# A helical minibinder at the surface of a SnoaL-like domain

The target was a SnoaL-like domain-containing protein, from a family whose fold combines helices with a curved sheet.

Target sequence: MLTLIDIEHAVRASWAADTCSPDDLARAGWHPDNPAWGHCDVTALVLNDLFGGDLVLGDVHLGGEQHGYHWWNRLPGGVEIDLTYEQFQSGQTVTAARAVRRPPGRPRRRADAYDLLRQRVMAQGTMVGWRTSSFSVPGSSG

Starting sequence of the 74-residue minibinder: LSESTKTFLKHQLKVVDLIKRLRKEGKSDEEIREEVLKESKERQRRNNKEYPNFKEEIKELFEDLAKILVERYQ

Computed backbone of the complex, before any changes:
Amino acid sequence: MLTLIDIEHAVRASWAADTCSPDDLARAGWHPDNPAWGHCDVTALVLNDLFGGDLVLGDVHLGGEQHGYHWWNRLPGGVEIDLTYEQFQSGQTVTAARAVRRPPGRPRRRADAYDLLRQRVMAQGTMVGWRTSSFSVPGSSG
Amino acid sequence: LSESTKTFLKHQLKVVDLIKRLRKEGKSDEEIREEVLKESKERQRRNNKEYPNFKEEIKELFEDLAKILVERYQ
Repeated sequence: MLTLIDIEHAVRASWAADTCSPDDLARAGWHPDNPAWGHCDVTALVLNDLFGGDLVLGDVHLGGEQHGYHWWNRLPGGVEIDLTYEQFQSGQTVTAARAVRRPPGRPRRRADAYDLLRQRVMAQGTMVGWRTSSFSVPGSSG
Repeated sequence: LSESTKTFLKHQLKVVDLIKRLRKEGKSDEEIREEVLKESKERQRRNNKEYPNFKEEIKELFEDLAKILVERYQ
């Protein structure tokens, strides 16, 4: 039985330069010492696939200027998870947090990176069904 | 929008600071996880308008989150 801890480890192991946001890649590059860099959007999408709930969106600021957006998850039951928060070690703030219902269909942005990350994560999870002790994965009737 | 969502990242910073402080005090990982879980339960109760009860399935999720955060912030 896979736990949230197992999923977090699989996601972390799957982050790479080829799944990093192009804007963040250009800003600082991707390095294994900060693997979450540039991955908040695709990570939030993959977690939403596994747990359901809503996406959460915030505005990132550094020195009073907006420097982009940050995505994370609100699971059913209201528990929020941010597996990519570690990228904000100092000086950055996130404001205007708001829930976003996952749009139907394919992601409009970063679809290739999302597909690749999801494929890597699912390959580590295998076919045994990913269930946390707290939530059932939607589609368990498989 | 949920008031809980508006304050989540501020709460997460508070928890990271708690973990770092308890490590300086020499607490074990288990003791630190228990304090993180206690903080998460208290936040849930304060924000109870939307999520009024700390149900068993949510408890286990908070326990996993506490383990992740303690592992992450050494």

The site on the target spanned a helix bearing Leu4, Ile5 and Glu8, a turn at Pro76 and Gly77, and a sheet surface around Trp72, Val79 and Glu80, with Tyr85 alongside. All structures and outcomes were computed rather than measured, with each effect inferred by comparing modelled interfaces. The starting design served as the first running best.

## The target helix and the adjoining sheet

With D64E and R72K, the first candidate was predicted to grip the target far worse than the start. Binder Asp64 had rested against target Leu4 and Ile5, while binder Arg72 formed a salt bridge with target Glu8. Both mutations preserved charge, so side-chain length or shape may have mattered, but the candidate could not be placed reliably on the target.

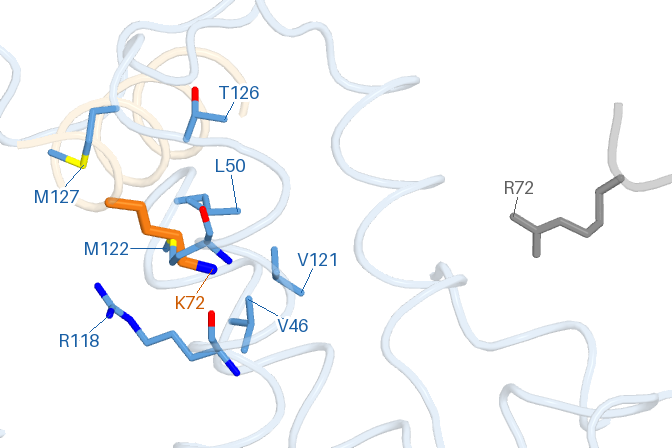
R72K overlaid on the earlier pose near target Val46, Leu50 and Arg118, with the old side chain gray, the new one orange and target residues blue. Here and below, any dashes link polar atoms that lie close in one sampled model; only those that persist from model to model count as bonds in the text.

The combination of L1A, F8I, Y51W and K59Y was flagged for a predicted affinity loss. Binder Leu1 had met target Arg98 and Ala99, Phe8 had covered target Trp72, and Tyr51 had lain over target Gly77 and Gly78. Binder Lys59 had no steady partner. Losing the aromatic face at position 8 was one plausible cost, although the new binding arrangement was uncertain.

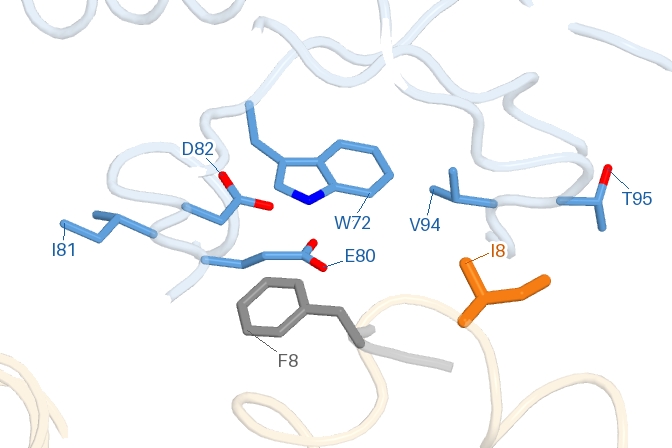
F8I overlaid on the earlier pose near target Trp72, Glu80 and Asp82.

In the model, L9M and E50R rendered the binder far stickier toward the target, and both were carried forward. Binder Met9 met the same target residues as leucine had: Trp72, Tyr85 and Val94. Its flexible, sulfur-containing chain may have fitted these aromatic neighbours more closely. Binder Val16 also gained contact with target Tyr85, while position 50 gave up a marginal contact with target Arg74. Neither mutation was tested alone.

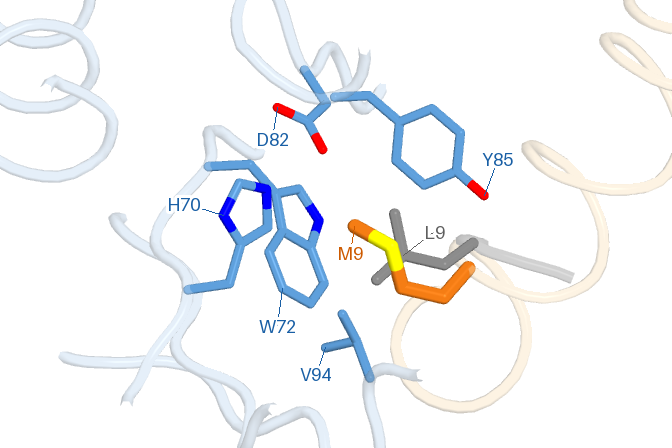
L9M among target Trp72, Tyr85 and Val94.

## Around target Val79 and Glu80

The predicted interaction benefited greatly from R45E and F62Y, which both joined the running best. Binder position 45 had no steady contact before or after, and Tyr62 lay against target Val79 as phenylalanine had. The gains appeared elsewhere: binder Asn47 hydrogen-bonded to the backbone of target Gly78, and binder Phe54 and Ile58 gained packing against target Gly77. The pair may therefore have helped seat the binder around the turn.

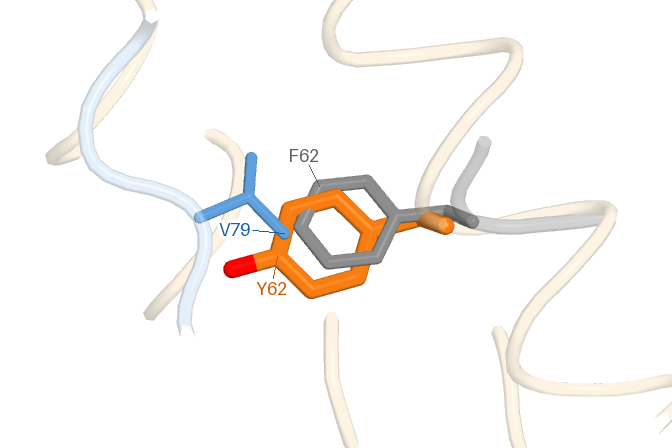
F62Y beside target Val79.

With S4Y and L13M, the binder was expected to hold the target far less well than the running best did. Binder Ser4 had only grazed target Glu80, and Leu13 had only grazed target Tyr85. A large ring in place of serine could have crowded the sheet, but no dependable pose emerged to show this.

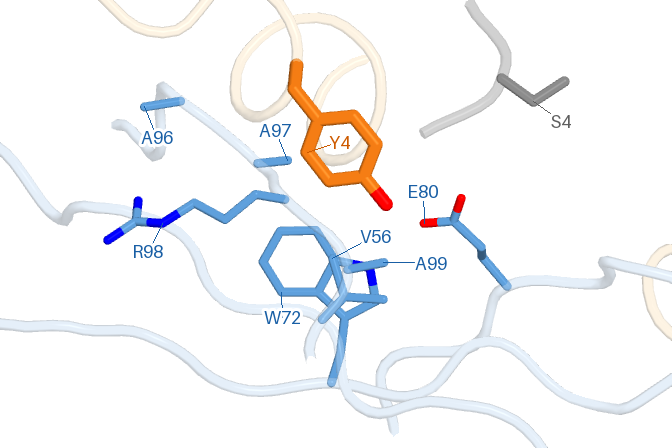
S4Y overlaid on the earlier pose near target Glu80, Ala97 and Arg98.

The candidate carrying K6R, F54L, L61T and Y62F was flagged for a large predicted loss of affinity. Binder Leu61 had touched target Leu4, Leu75 and Val79, whereas threonine reached only Leu75. Binder positions 54 and 62 kept their partners, and position 6 still had none. The pose shifted, and binder Thr5 lost its hydrogen bonds to target Arg74 and Glu80, a plausible cost that could not be assigned to one mutation.

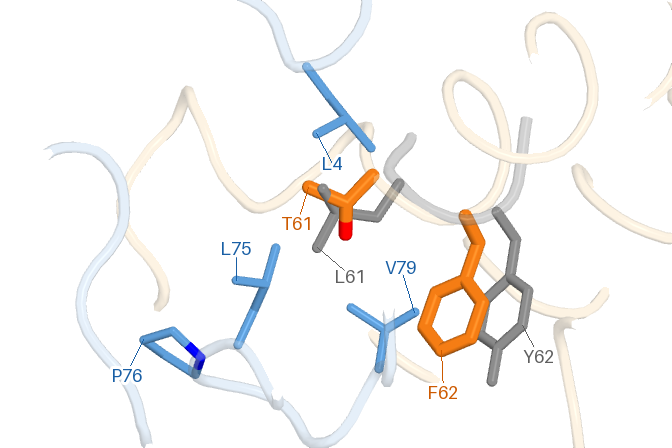
L61T and Y62F near target Leu4, Leu75 and Val79.

Together, L1D, L13K, L61T and E71R made the modelled binder stickier, and all four entered the running best. Binder Asp1 traded packing against target Ala97 and Arg98 for a salt bridge with target Arg74. Binder Arg71 kept the hydrogen bond to target His9 while removing a negative charge near target Glu8. Binder Lys13 still only brushed target Tyr85, and Thr61 retained just target Val79. Better charge matching may have outweighed the reduced packing.

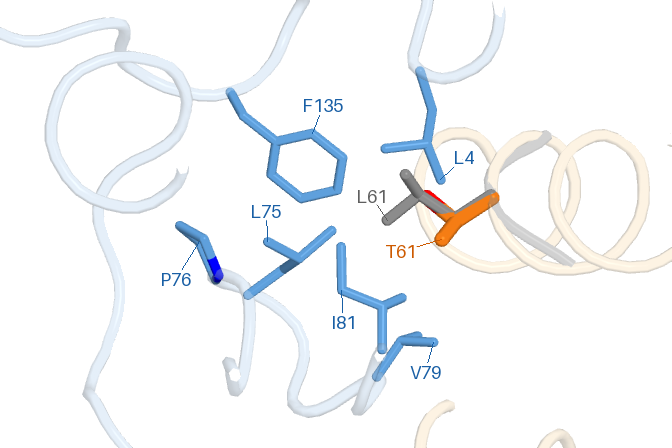
L61T near target Leu4, Leu75, Val79 and Ile81.

The computed interaction was essentially unaffected by N47L and K67D, so the running best stood. Binder Leu47 replaced the hydrogen bond to target Gly78 with nonpolar contact, and Asp67 scarcely reached target Ile5, where lysine had packed. Binder Thr61 gained contact with target Ile81, while Arg72 lost a salt bridge to target Glu86. These changes may have roughly cancelled.

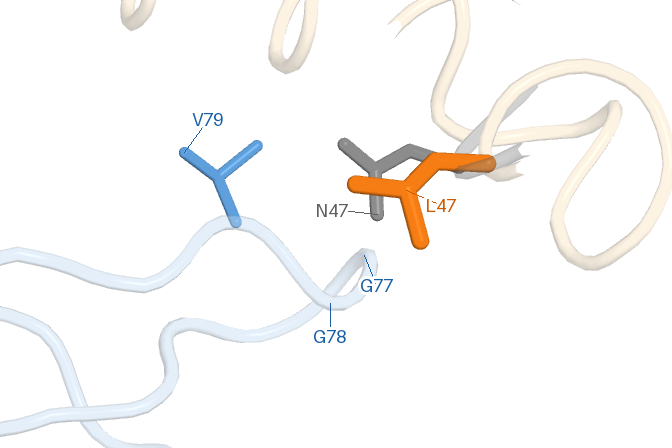
N47L beside target Gly77, Gly78 and Val79.

## Target Tyr85 and the Leu4 patch

With Q12F and R43H, the predicted grip was worse. Binder Phe12 met target Tyr85 as glutamine had, and position 43 lost a faint contact with target Glu80. Packing also disappeared between binder Thr5, Val16 and Asn47 and target Glu80, Tyr85 and Val79, respectively. The added ring brought no new partner and may have displaced its neighbours.

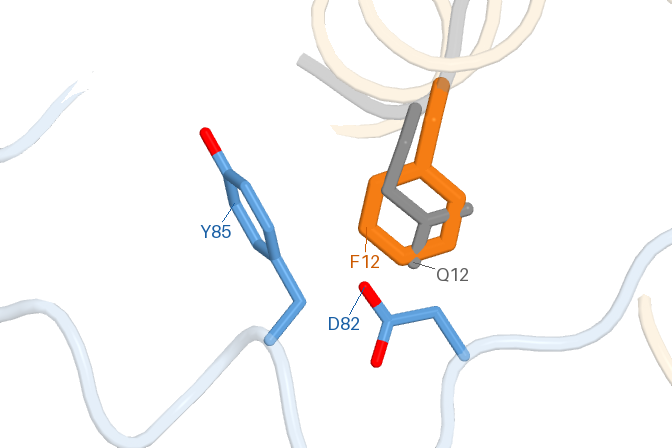
Q12F beside target Asp82 and Tyr85.

For L65H and I68F, the prediction flagged a large affinity loss. Binder Leu65 had nestled against target Leu4 and Ile81, and Ile68 against target Leu4, Ile5 and Glu8. A polar histidine and a bulkier phenylalanine probably suited this largely aliphatic patch poorly, although their placement could not be trusted.

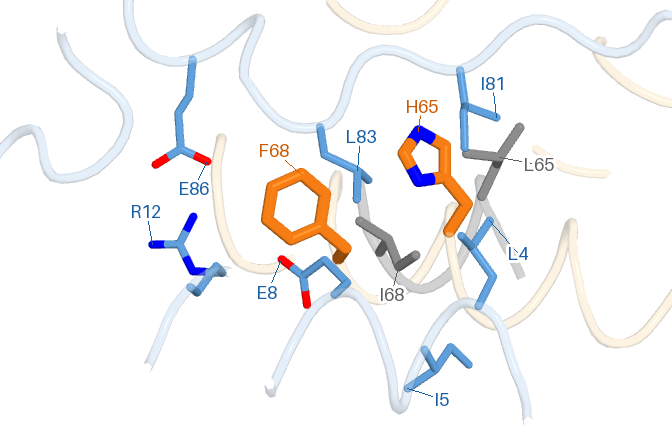
L65H and I68F overlaid on the earlier pose near target Leu4, Ile5 and Ile81.

## Target Arg74 and the glycine turn

In the model, D1Y and Y51R left the binder far less sticky. Binder Tyr1 touched target Arg74 but could not form the salt bridge, and Arg51 did not keep tyrosine's contact with target Gly77 and Gly78. Binder Asn47 also lost its hydrogen bond to the turn. Glycines expose backbone that a flat ring can cover, which may explain part of the cost.

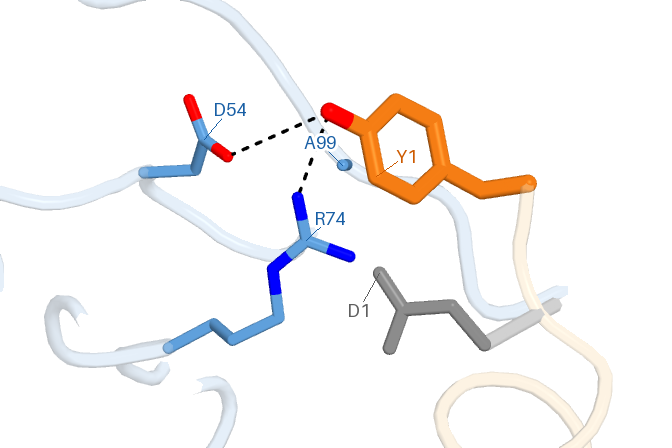
D1Y near target Asp54, Arg74 and Ala99, with the earlier binder overlaid on the new pose.

The predicted interaction suffered greatly with V16D and F54Q. Binder Val16 had leaned on target Tyr85, and Phe54 on target Pro76 and Gly77. No reliable complex was obtained. Stripping water from a charged aspartate beside the tyrosine ring could have been costly, but that effect was not isolated.

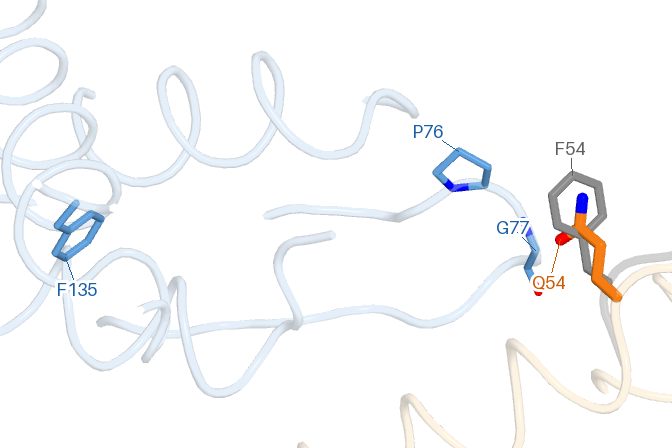
F54Q near target Pro76, Gly77 and Phe135.

With D1Y and Y73I, the binder was predicted to grip the target worse. Binder position 1 again lost its salt bridge to target Arg74, and position 73 lost faint contacts with target Tyr85 and Glu86. The neighbouring binder Arg72 also lost its bridge to target Glu86. Both candidates containing D1Y thus suggested a role for the acidic side chain, though each carried a second mutation.

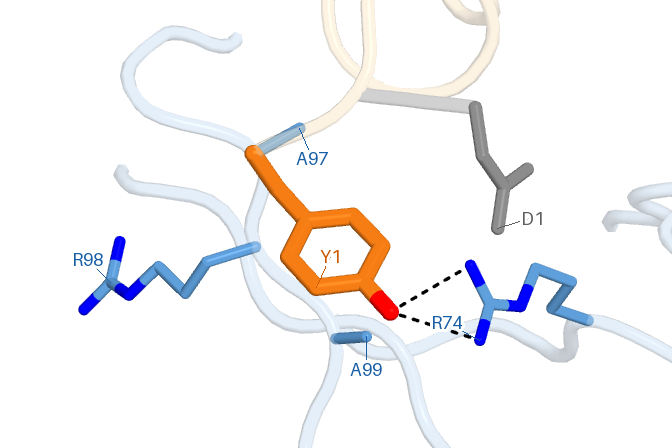
D1Y near target Arg74, Ala97 and Arg98, with the earlier binder overlaid on the new pose.

## The rim and the aliphatic contacts

V16K and L65M were flagged as leaving predicted affinity about the same, and were not retained. Binder Lys16 exchanged packing against target Tyr85 for a hydrogen bond to the backbone of target Phe88. Binder Met65 kept target Leu4 and Ile81 and added Leu83, consistent with room for a flexible nonpolar chain. Losing the bridge between binder Arg72 and target Glu86 may have offset any gain.

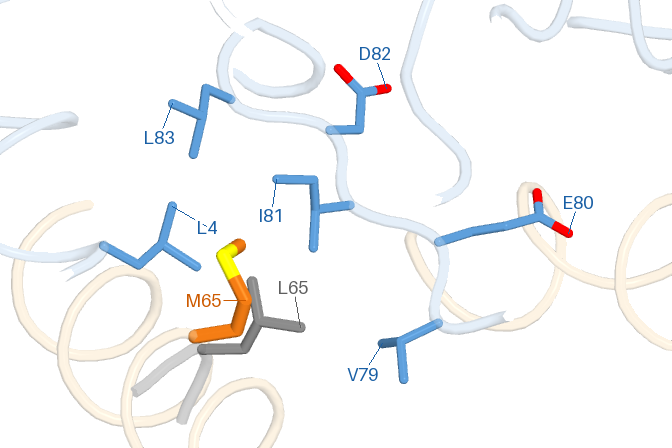
L65M among target Leu4, Ile81 and Leu83.

E25K, Y51F, F54D and E57K rendered the modelled binder about as sticky as the running best, which stayed in place. Binder Phe51 still covered target Gly77 and Gly78, suggesting that the ring mattered more than its hydroxyl. Binder Asp54 lost target Pro76 and only skimmed Gly77, so a ring there seemed dispensable. Binder positions 25 and 57 made no steady contact either way.

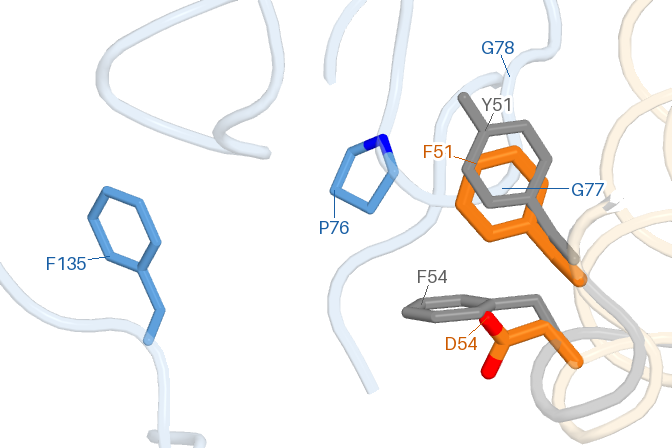
Y51F and F54D beside target Pro76, Gly77 and Gly78.

The computed interaction was largely unchanged by T5L and E57H, and neither was kept. Binder Leu5 gave up threonine's hydrogen bonds to target Glu80 and lay against target Val56 and Arg98, while His57 found no steady partner. Binder Arg43 formed a new salt bridge with target Glu80, perhaps compensating for the lost bonds.

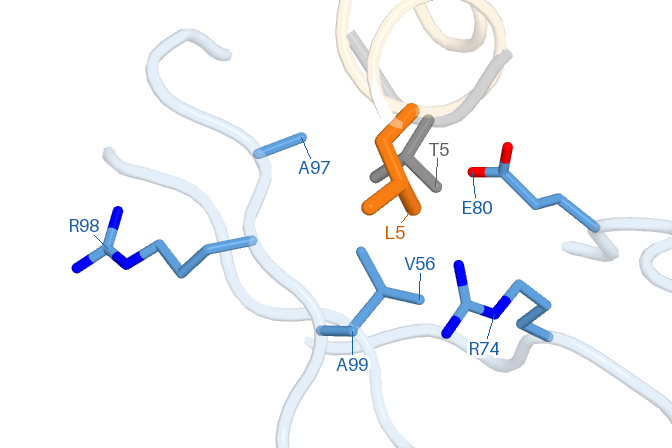
T5L near target Val56, Glu80 and Arg98.

With F54N and T61I, the predicted grip was about the same, and the running best remained. Binder Asn54 lost phenylalanine's contacts with the target turn, while Ile61 reached target Leu75 as well as Val79. The changes may have balanced, or each may have mattered little.

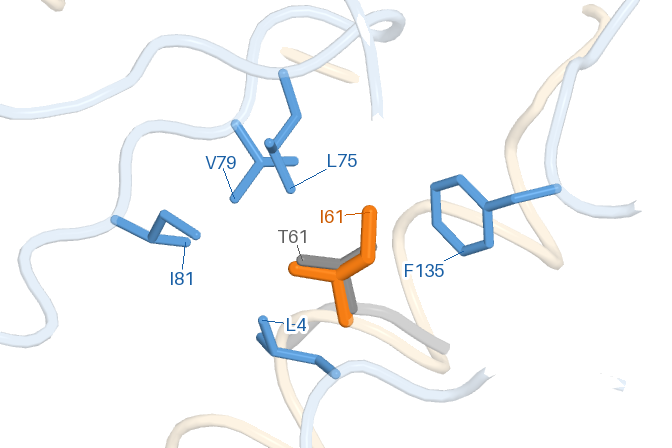
T61I near target Leu4, Leu75 and Val79.

## The whole interface

The best design overall carried L1D, L9M, L13K, R45E, E50R, L61T, F62Y and E71R. It was predicted to bind far better than the start, with a confidently modelled interface.

Final sequence: DSESTKTFMKHQKKVVDLIKRLRKEGKSDEEIREEVLKESKERQERNNKRYPNFKEEIKETYEDLAKILVRRYQ

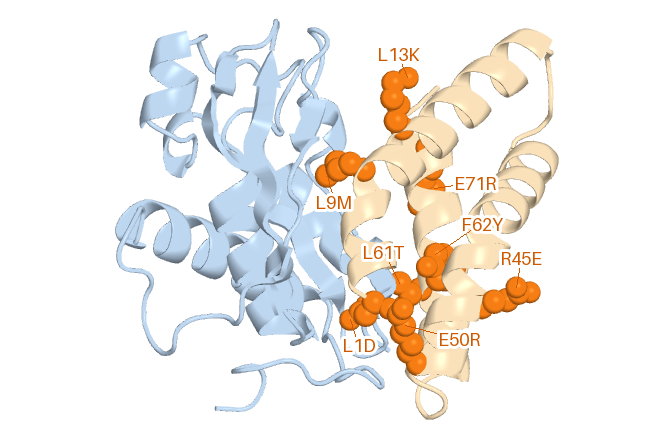
The final complex, with the target pale blue, the binder pale orange and side chains that differ from the start as orange spheres.

The predictions favored close nonpolar cover of several target surfaces. Binder Phe8 and Met9 covered the region around target Trp72, with Met9, Gln12 and Val16 against target Tyr85. Aliphatic chains at binder positions 65 and 68 suited the target's Leu4 patch. An aromatic ring at binder position 51 suited the glycine turn, with binder Ile58 and Tyr62 against target Val79.

Around these surfaces, the predictions favored matched polar groups: an acid at binder position 1 for target Arg74, arginines at 71 and 72 near target Glu8, and a partner such as binder Thr5 for target Glu80. Binder positions 54 and 61 accepted varied side chains in some combinations. Changes to avoid, on this computed evidence, included added bulk at binder positions 4, 12 and 68, histidine at 65, aspartate at 16, loss of the rings at 8 and 51, and the seemingly mild pairing of D64E with R72K. Because every candidate combined mutations, each single-position preference remained an inference.